The target is a zinc finger CHC2-type domain-containing protein from Alphaproteobacteria.

Target sequence: MPRFDRSFLDEMLNRASILDVVGRRVTWDKRKSNVARGDMWACCPFHNETTPSFHADDGKGTYHCFGCGVHGNALDFVMAIDNVPFPEAVERLAQDVGMALPERDPDSEAKDDRSQTHDRRIGSGQCRFRASLAQC

Starting minibinder: SKPHLYITAYEDDGEFVLNIYLYFDEDESKEEIKETVKKLEEILKKHSKKHPKVRGKKGGFFFRFVYPDNKEEVEKLLKALEENGFKVDVYEFS

Co-folded model of the target and the binder:
Amino acid sequence: MPRFDRSFLDEMLNRASILDVVGRRVTWDKRKSNVARGDMWACCPFHNETTPSFHADDGKGTYHCFGCGVHGNALDFVMAIDNVPFPEAVERLAQDVGMALPERDPDSEAKDDRSQTHDRRIGSGQCRFRASLAQC
Amino acid sequence: SKPHLYITAYEDDGEFVLNIYLYFDEDESKEEIKETVKKLEEILKKHSKKHPKVRGKKGGFFFRFVYPDNKEEVEKLLKALEENGFKVDVYEFS
């Protein structure tokens, strides 16, 4: 059974700012970046370069390096930059945005089990493991 | 135990982008890692419009960018991975 349902992941990513998550690990190029539009540029943290070709788009919630091709959302960034698997990346990002994790380990909040667990399990988990792209 | 793949999937500018993450326990031997990575690379070459470089680190992480032409090619890739002994968890984002 998948541990993280779609609505949990969507809410977490909606709360997370790609600019904040990425910005902790890169130095934004002030001349190429546009803060008001949420278009931020940096030298890529995944390959060596001196020209900022790494772009983070706050509107899409994604990054793309035009130099080396890396591409993803905040979860992909955490997985790649911290070298951690998907469940741990979710744990780290959920902590960053103040969300309680679904039932995973003994530290799961008992009071959260009362109300939030029921809501989080409805309508999601099976689709991630199906052969079709949309699920899973 | 089956080698475990986590896959994130996007559609961006009419292209499908898959990030494929393969994790190993720290106790996995260098030879087991190399064999599993080679097997994955052979499958990805058959199902990729591009031939992106595989990136790997000993001890439980590597990722690869794959750009299938469409959803049907993604489904064929996922089926091939499962048929070749990979446990596959897929997460689609838009």
């Amino acid at each position: 059974m998948p541990r993280f349902d779609r609505s949990f992941l969507d809410e977490m990513l909606n709360r997370a700012s790609i600019l904040d998550v990425v910005g902790r690990r890169v130095t934004w190029d002030k001349r190429k970046s546009n803060v008001a539009r949420g278009d931020m540029w940096a030298c890529c943290p995944f390959h060596n370069e001196t020209t900022p070709s790494f772009h983070a788009d706050d509107g899409k919630g994604t990054y793309h390096c035009f130099g080396c091709g890396v591409h993803g959302n905040a979860l992909d960034f955490v997985m790649a930059i911290d070298n951690v698997p998907f469940p741990e990346a979710v744990e780290r990002l959920a902590q960053d945005v103040g969300m309680a994790l679904p039932e995973r380990d003994p530290d799961s909040e008992a009071k959260d089990d009362r109300s939030q667990t029921h809501d989080r399990r409805i309508g999601s988990g099976q689709c991630r493991f199906r052969a079709s792209l949309a699920q899973c | 135990s089956k080698p475990h793949l986590y896959i994130t999937a996007y559609e961006d500018d009419g292209e499908f982008v898959l990030n494929i993450y393969l994790y190993f326990d720290e106790d996995e031997s260098k030879e087991e890692i190399k064999e599993t990575v080679k097997k994955l690379e052979e499958i990805l070459k058959k199902h990729s419009k591009k031939h992106p470089k595989v990136r790997g680190k000993k001890g439980g992480f590597f990722f690869r960018f794959v750009y299938p032409d469409n959803k049907e090619e993604v489904e064929k890739l996922l089926k091939a991975l499962e048929e070749n002994g990979f446990k596959v968890d897929v997460y689609e984002f838009s």

The structures here are models, so every effect on binding is a prediction rather than a measurement.

Following Y23R+V90A, the complex shows severely impaired predicted binding. Binder Tyr23, on strand 2, had rested against target Val84 and Pro85 and hydrogen-bonded to the Val84 backbone, while binder Val90 had no regular partner. The mutant cannot be placed reliably on the target. Arginine may suit that nonpolar patch poorly, but the two edits cannot be separated here.

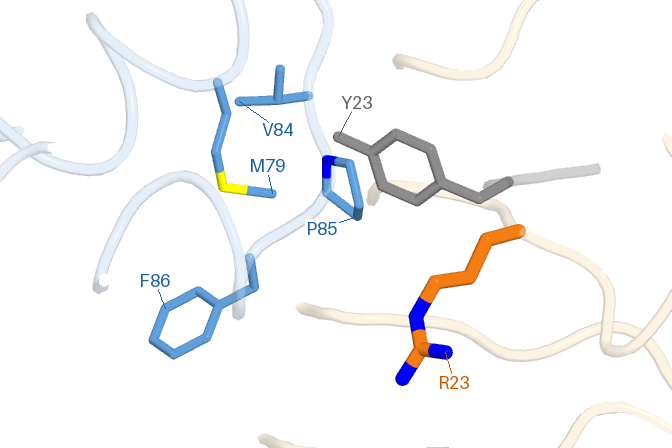
Y23R laid onto the earlier pose near target Met79, Val84, Pro85 and Phe86, with the old side chain gray, the new one orange and the target blue. In every panel, a dashed line is a polar contact in that particular model; the description keeps to bonds found in a majority of the models.

Once L5N is introduced, the binder becomes a weaker binder in the model. Neither residue at this strand 1 position keeps hold of the target. The binder moves, its Asp13 gaining a salt bridge to target Lys60 and its Glu92 leaving target Leu133. The cost may be indirect, since asparagine is a poorer strand former than leucine.

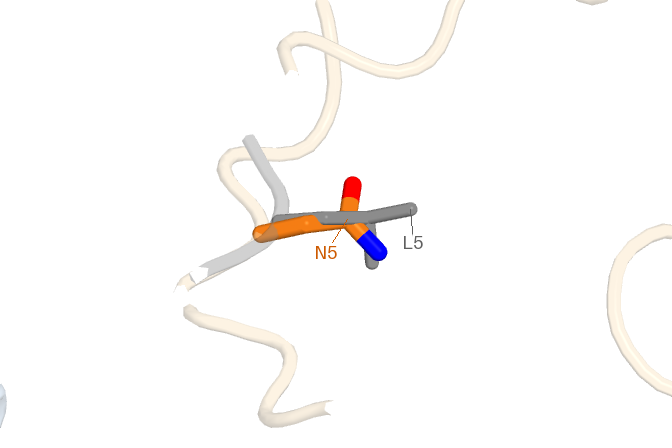
L5N, with no target residue close enough to draw.

E92P is predicted to weaken binding. On strand 5, binder Glu92 had touched target Leu133 and hydrogen-bonded to the backbone of Ala134. Proline keeps only a main-chain hydrogen bond to target Arg6. Lacking both a carboxylate and a backbone NH, it probably serves this strand badly.

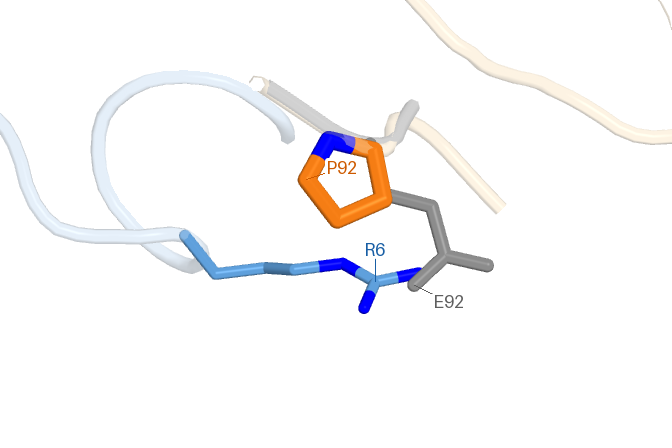
E92P beside target Arg6.

Following F93M, the modeled complex shows greatly impaired binding. Binder Phe93, also on strand 5, had nestled among target Leu13, Leu75 and Phe86. Methionine reaches only Leu13, and binder Thr8 stops packing against target Asp76. This hydrophobic pocket seems to need the breadth of a ring. The starting design is still the incumbent.

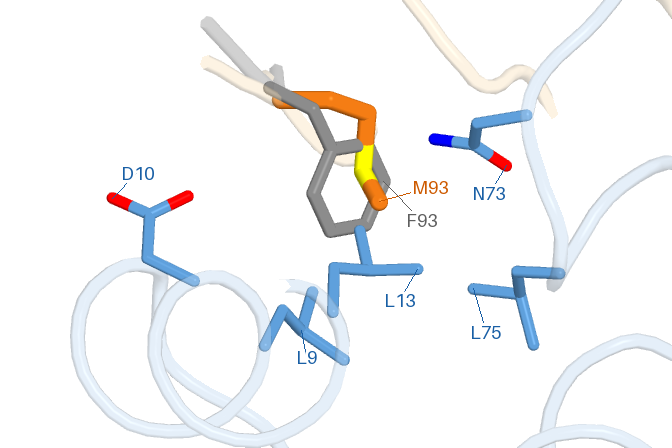
F93M among target Leu9, Asp10, Leu13, Asn73 and Leu75.

Once Y10M is introduced, the binder is predicted to bind more tightly. Binder Tyr10, on strand 1, had lain against target Gly72, whereas methionine touches both Gly72 and Thr62. A flexible chain may fit this spot better than a ring. As the binder resettles, its Asp13 pairs with target Lys60, and its Val90 and Glu92 meet target Phe129, with Glu92 leaving Leu133. This mutant becomes the incumbent.

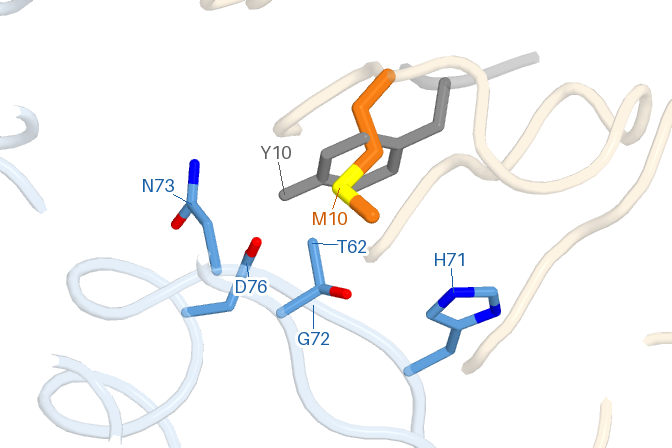
Y10M near target Thr62, His71, Gly72, Asn73 and Asp76.

K71R has essentially no effect on predicted binding. Binder Lys71, in helix 2, sat near the like charge of target Arg120, and arginine merely grazes target Phe129 and Leu133. It keeps the charge and adds little contact, which may explain the tie. The incumbent keeps lysine.

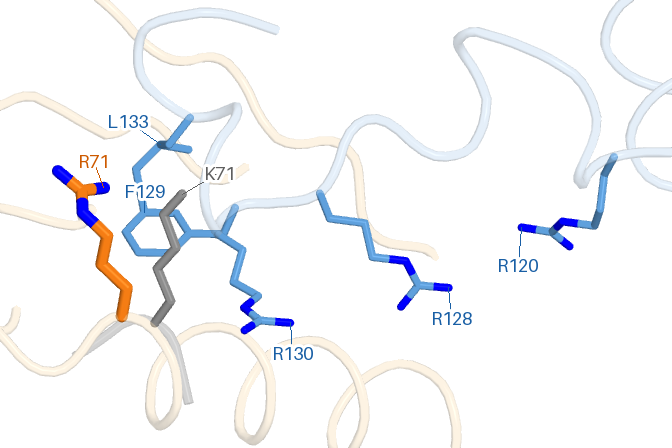
K71R near target Arg120, Arg128, Phe129, Arg130 and Leu133.

Following V17I+D89E, the complex shows improved binding in the model. On binder strand 2, Ile17 leans on target His71 as valine did. On strand 5, Asp89 had only brushed target Asp112, while the longer Glu89 lies against target Gln126. Extra nonpolar bulk or extra reach could be responsible, and the gain comes despite a lost hydrogen bond between binder Lys58 and target Asn83. Both edits enter the incumbent.

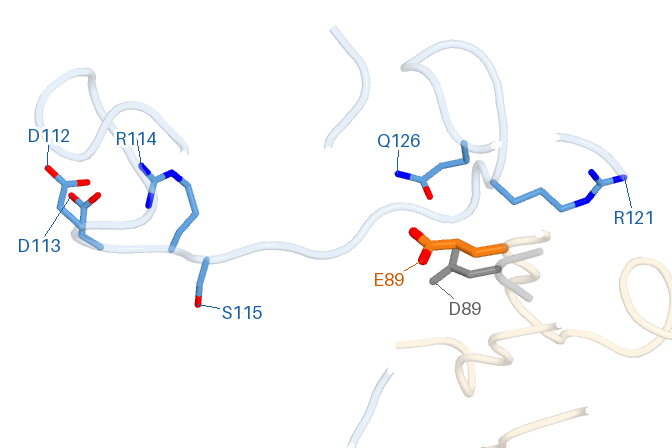
D89E near target Asp112, Arg121 and Gln126.

Once N19L+E92K is introduced, the binder becomes a far weaker predicted binder. Binder Asn19, on strand 2, had hydrogen-bonded to the backbone of target His71 and touched Asp76. Binder Glu92 had a salt bridge to target Arg130, along with contacts to Arg6 and Phe129. No dependable arrangement emerges for the mutant. Leucine's side chain cannot hydrogen-bond and lysine reverses a charge, so either could be at fault.

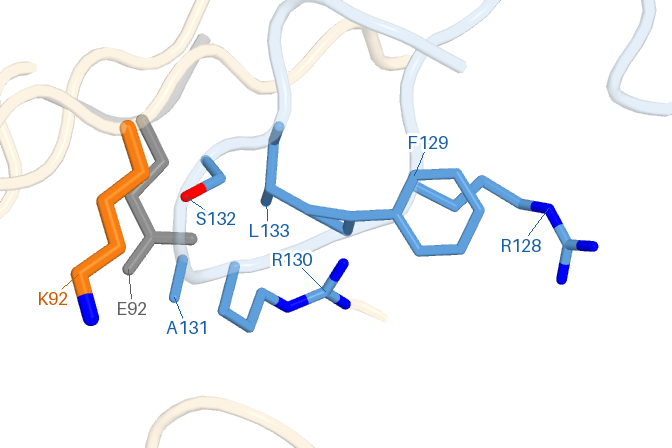
E92K beside the target stretch from Arg128 to Leu133.

K2H+F63I is expected to weaken binding. Binder position 2, in a loop, stays clear of the target with either residue. On strand 4, binder Phe63 had covered target Val70, but isoleucine meets target Ala80 instead, and binder Tyr21 loses its own contact with Ala80. The missing ring is the likelier cause, though it is not tested alone.

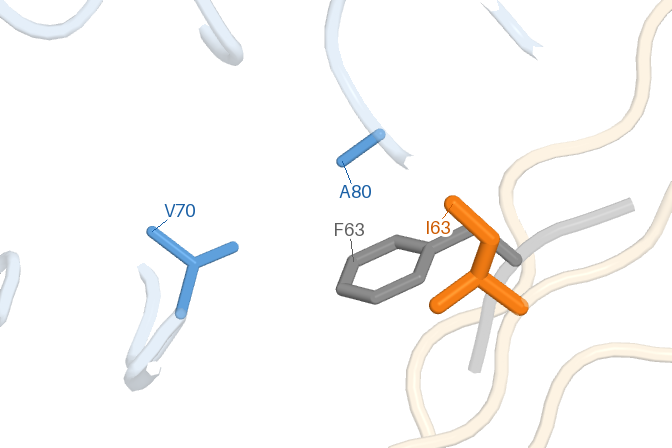
F63I with target Val70 and Ala80.

Following D13N+S94I, the complex shows impaired predicted binding. Binder Asp13, in a loop, had formed a salt bridge with target Lys60, which neutral asparagine only skims. At the binder's C-terminus, serine and isoleucine both make marginal contact with target Arg6. The lost charge pair is a plausible explanation, though isoleucine may contribute.

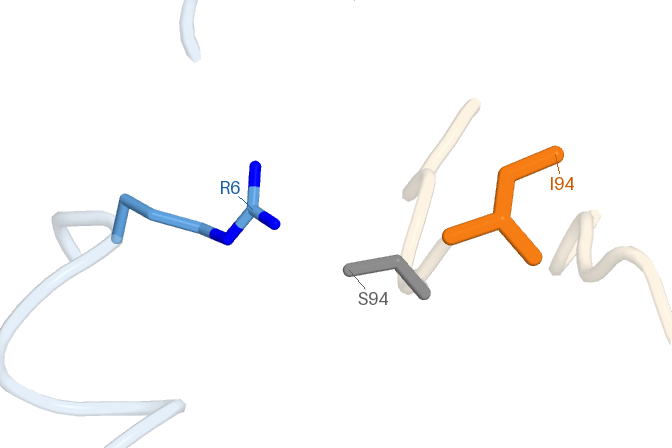
S94I beside target Arg6.

Once V90A is introduced by itself, the binder is predicted to bind more weakly. In the incumbent, binder Val90 shares a backbone hydrogen bond with target Cys127 and rests against Phe129. Alanine loses both and just brushes Arg130. Binder Met10 gains target His71, while binder Tyr21 loses Ala80. Valine's branched side chain probably supports both the strand and its packing. This edit may also have contributed to the loss seen with Y23R+V90A.

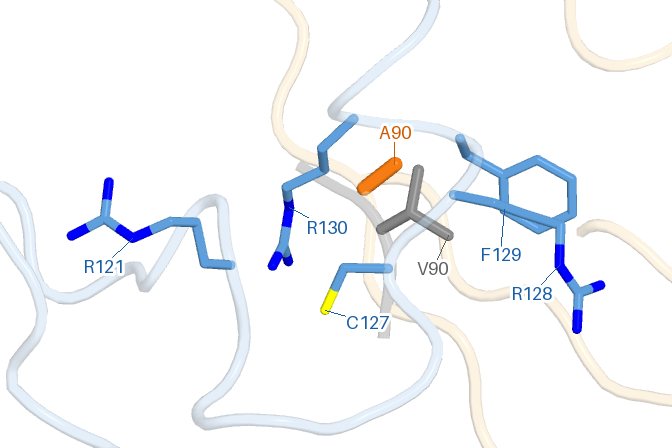
V90A near target Arg121 and Cys127 to Arg130.

T8F+R55Y sharply weakens predicted binding. Binder Thr8, on strand 1, had hydrogen-bonded to target Asp76 and fitted against Phe86, while binder Arg55, in a loop, touched target Phe46. The model finds no convincing placement for the mutant. A bulky ring without a hydroxyl probably crowds Asp76 and deprives it of a partner, although R55Y may share the blame.

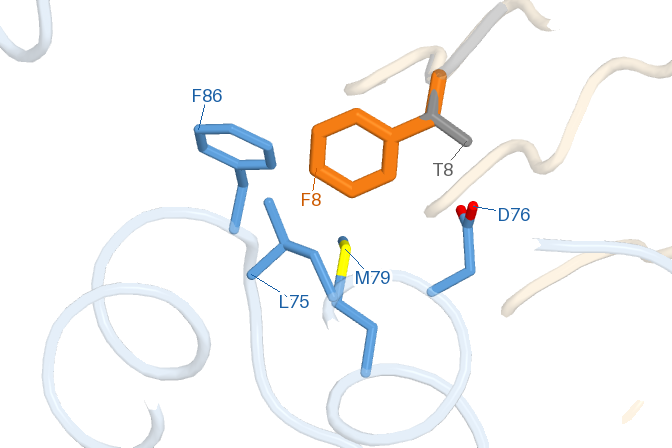
T8F laid onto the earlier pose near target Leu75, Asp76, Met79 and Phe86.

Following D13E+Y23F, the modeled complex shows improved binding. Binder Glu13 keeps the salt bridge to target Lys60 and, with one more methylene, also hydrogen-bonds to His64 and touches His71. Binder Phe23 gives up the hydrogen bond to target Val84 but still covers Val84 and Pro85, suggesting that the hydroxyl is dispensable. Binder Tyr6, Asp12 and Val54 gain packing with target Met79, Lys60 and Cys68, respectively. Neither edit can be credited alone, and both join the incumbent.

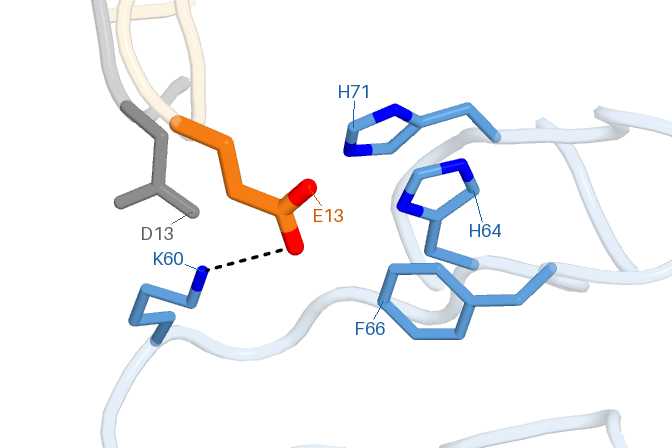
D13E with target Lys60, His64, Phe66 and His71.

Once R64T+S94A is introduced, predicted binding is neither appreciably tighter nor weaker. Binder position 64, on strand 4, has no lasting partner before or after. Ala94 drops the serine's hydrogen bond to target Arg6. Binder Arg55 gains a hydrogen bond to the backbone of target Phe46, while binder Val54 and Lys58 part from target Cys68 and Asn83. These changes may offset one another, and the incumbent stays.

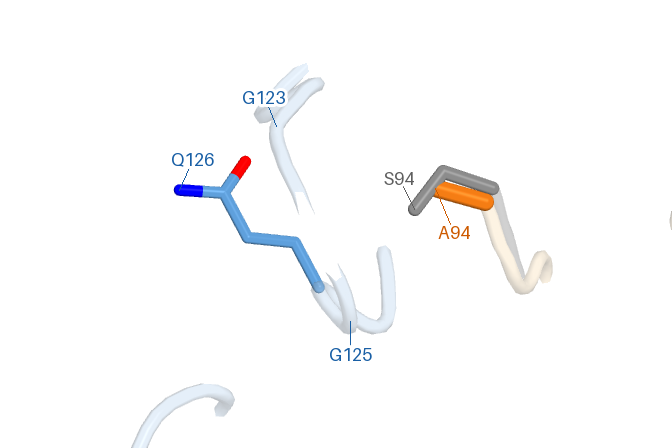
S94A near target Gly123, Gly125 and Gln126.

P52Q+G60M weakens binding in the model. Neither binder loop residue had engaged the target. Gln52 now glances off target Cys68, Gly69 and Val70, and Met60 finds no partner. Binder Val54 and Lys58 again lose their contacts, but that also happened in the previous mutant without a net cost, so contacts do not explain the decline. Proline and glycine may help shape these loops.

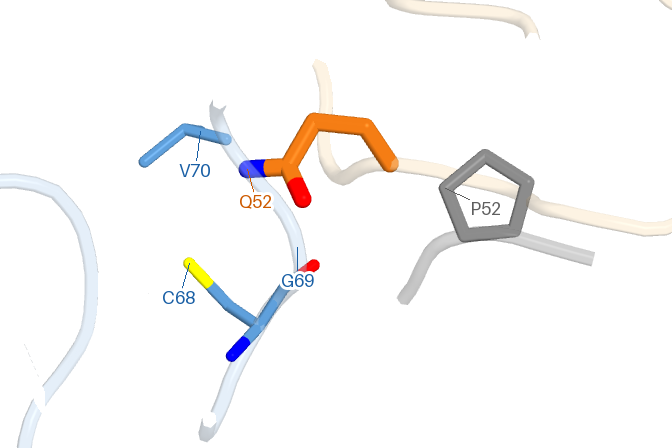
P52Q beside target Cys68, Gly69 and Val70.

Following L22M, the complex shows essentially unchanged predicted binding. Neither leucine nor methionine at this strand 2 position engages the target, so a conservative swap plausibly matters little. Binder Arg55 gains packing and a backbone hydrogen bond with target Phe46 without evident benefit, and the edit is not kept.

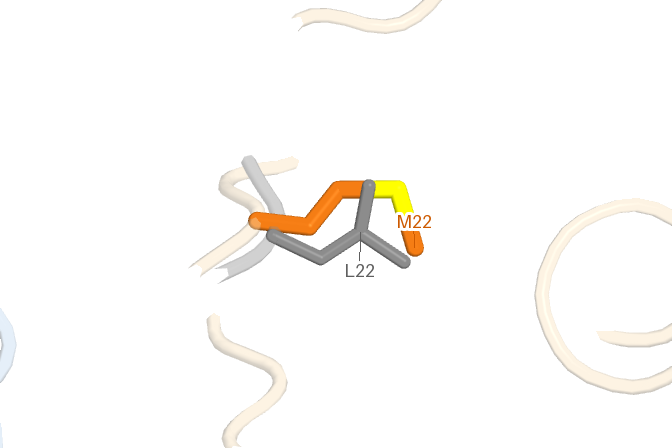
L22M, with no target residue near enough to show.

The best design overall carries Y10M+D13E+V17I+Y23F+D89E. It is predicted to bind far better than the start, with a confidently modeled interface.

Final sequence: SKPHLYITAMEDEGEFILNIYLFFDEDESKEEIKETVKKLEEILKKHSKKHPKVRGKKGGFFFRFVYPDNKEEVEKLLKALEENGFKVEVYEFS

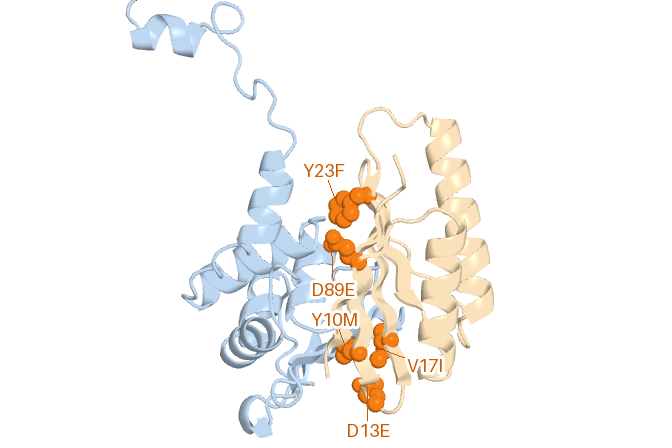
The final complex, with the target pale blue, the binder pale orange and the side chains that differ from the start as orange spheres.

The predictions favor a binder sheet that covers this target's nonpolar patches with rings. Binder Phe93 fills the pocket of target Leu9, Leu13, Leu75 and Phe86. Binder Tyr6, Phe23 and Tyr91 cover the target stretch from Val84 to Pro87, and binder Phe63 and Phe65 lie over target Val70. Methionine is preferred to tyrosine at binder position 10, against target Thr62 and Gly72.

The polar sites appear to want matched partners: binder Thr8, Asn19 and Tyr21 hydrogen-bonding to target Asp76, and acidic residues at binder positions 12 and 13 facing target Lys60 and His71, with Glu13 also reaching His64. Binder Ile17 adds nonpolar contact with His71.

The models argue against methionine at binder position 93, proline at 92, alanine at 90 and asparagine at 5, even though Leu5, Val90 and Glu92 have no steady place in the final interface. On the weaker evidence of paired edits, they also discourage bulk at 8, a nonpolar residue at 19, a neutral one at 13, positive charge at 23 or 92, loss of the ring at 63, and replacing the binder's Pro52 and Gly60.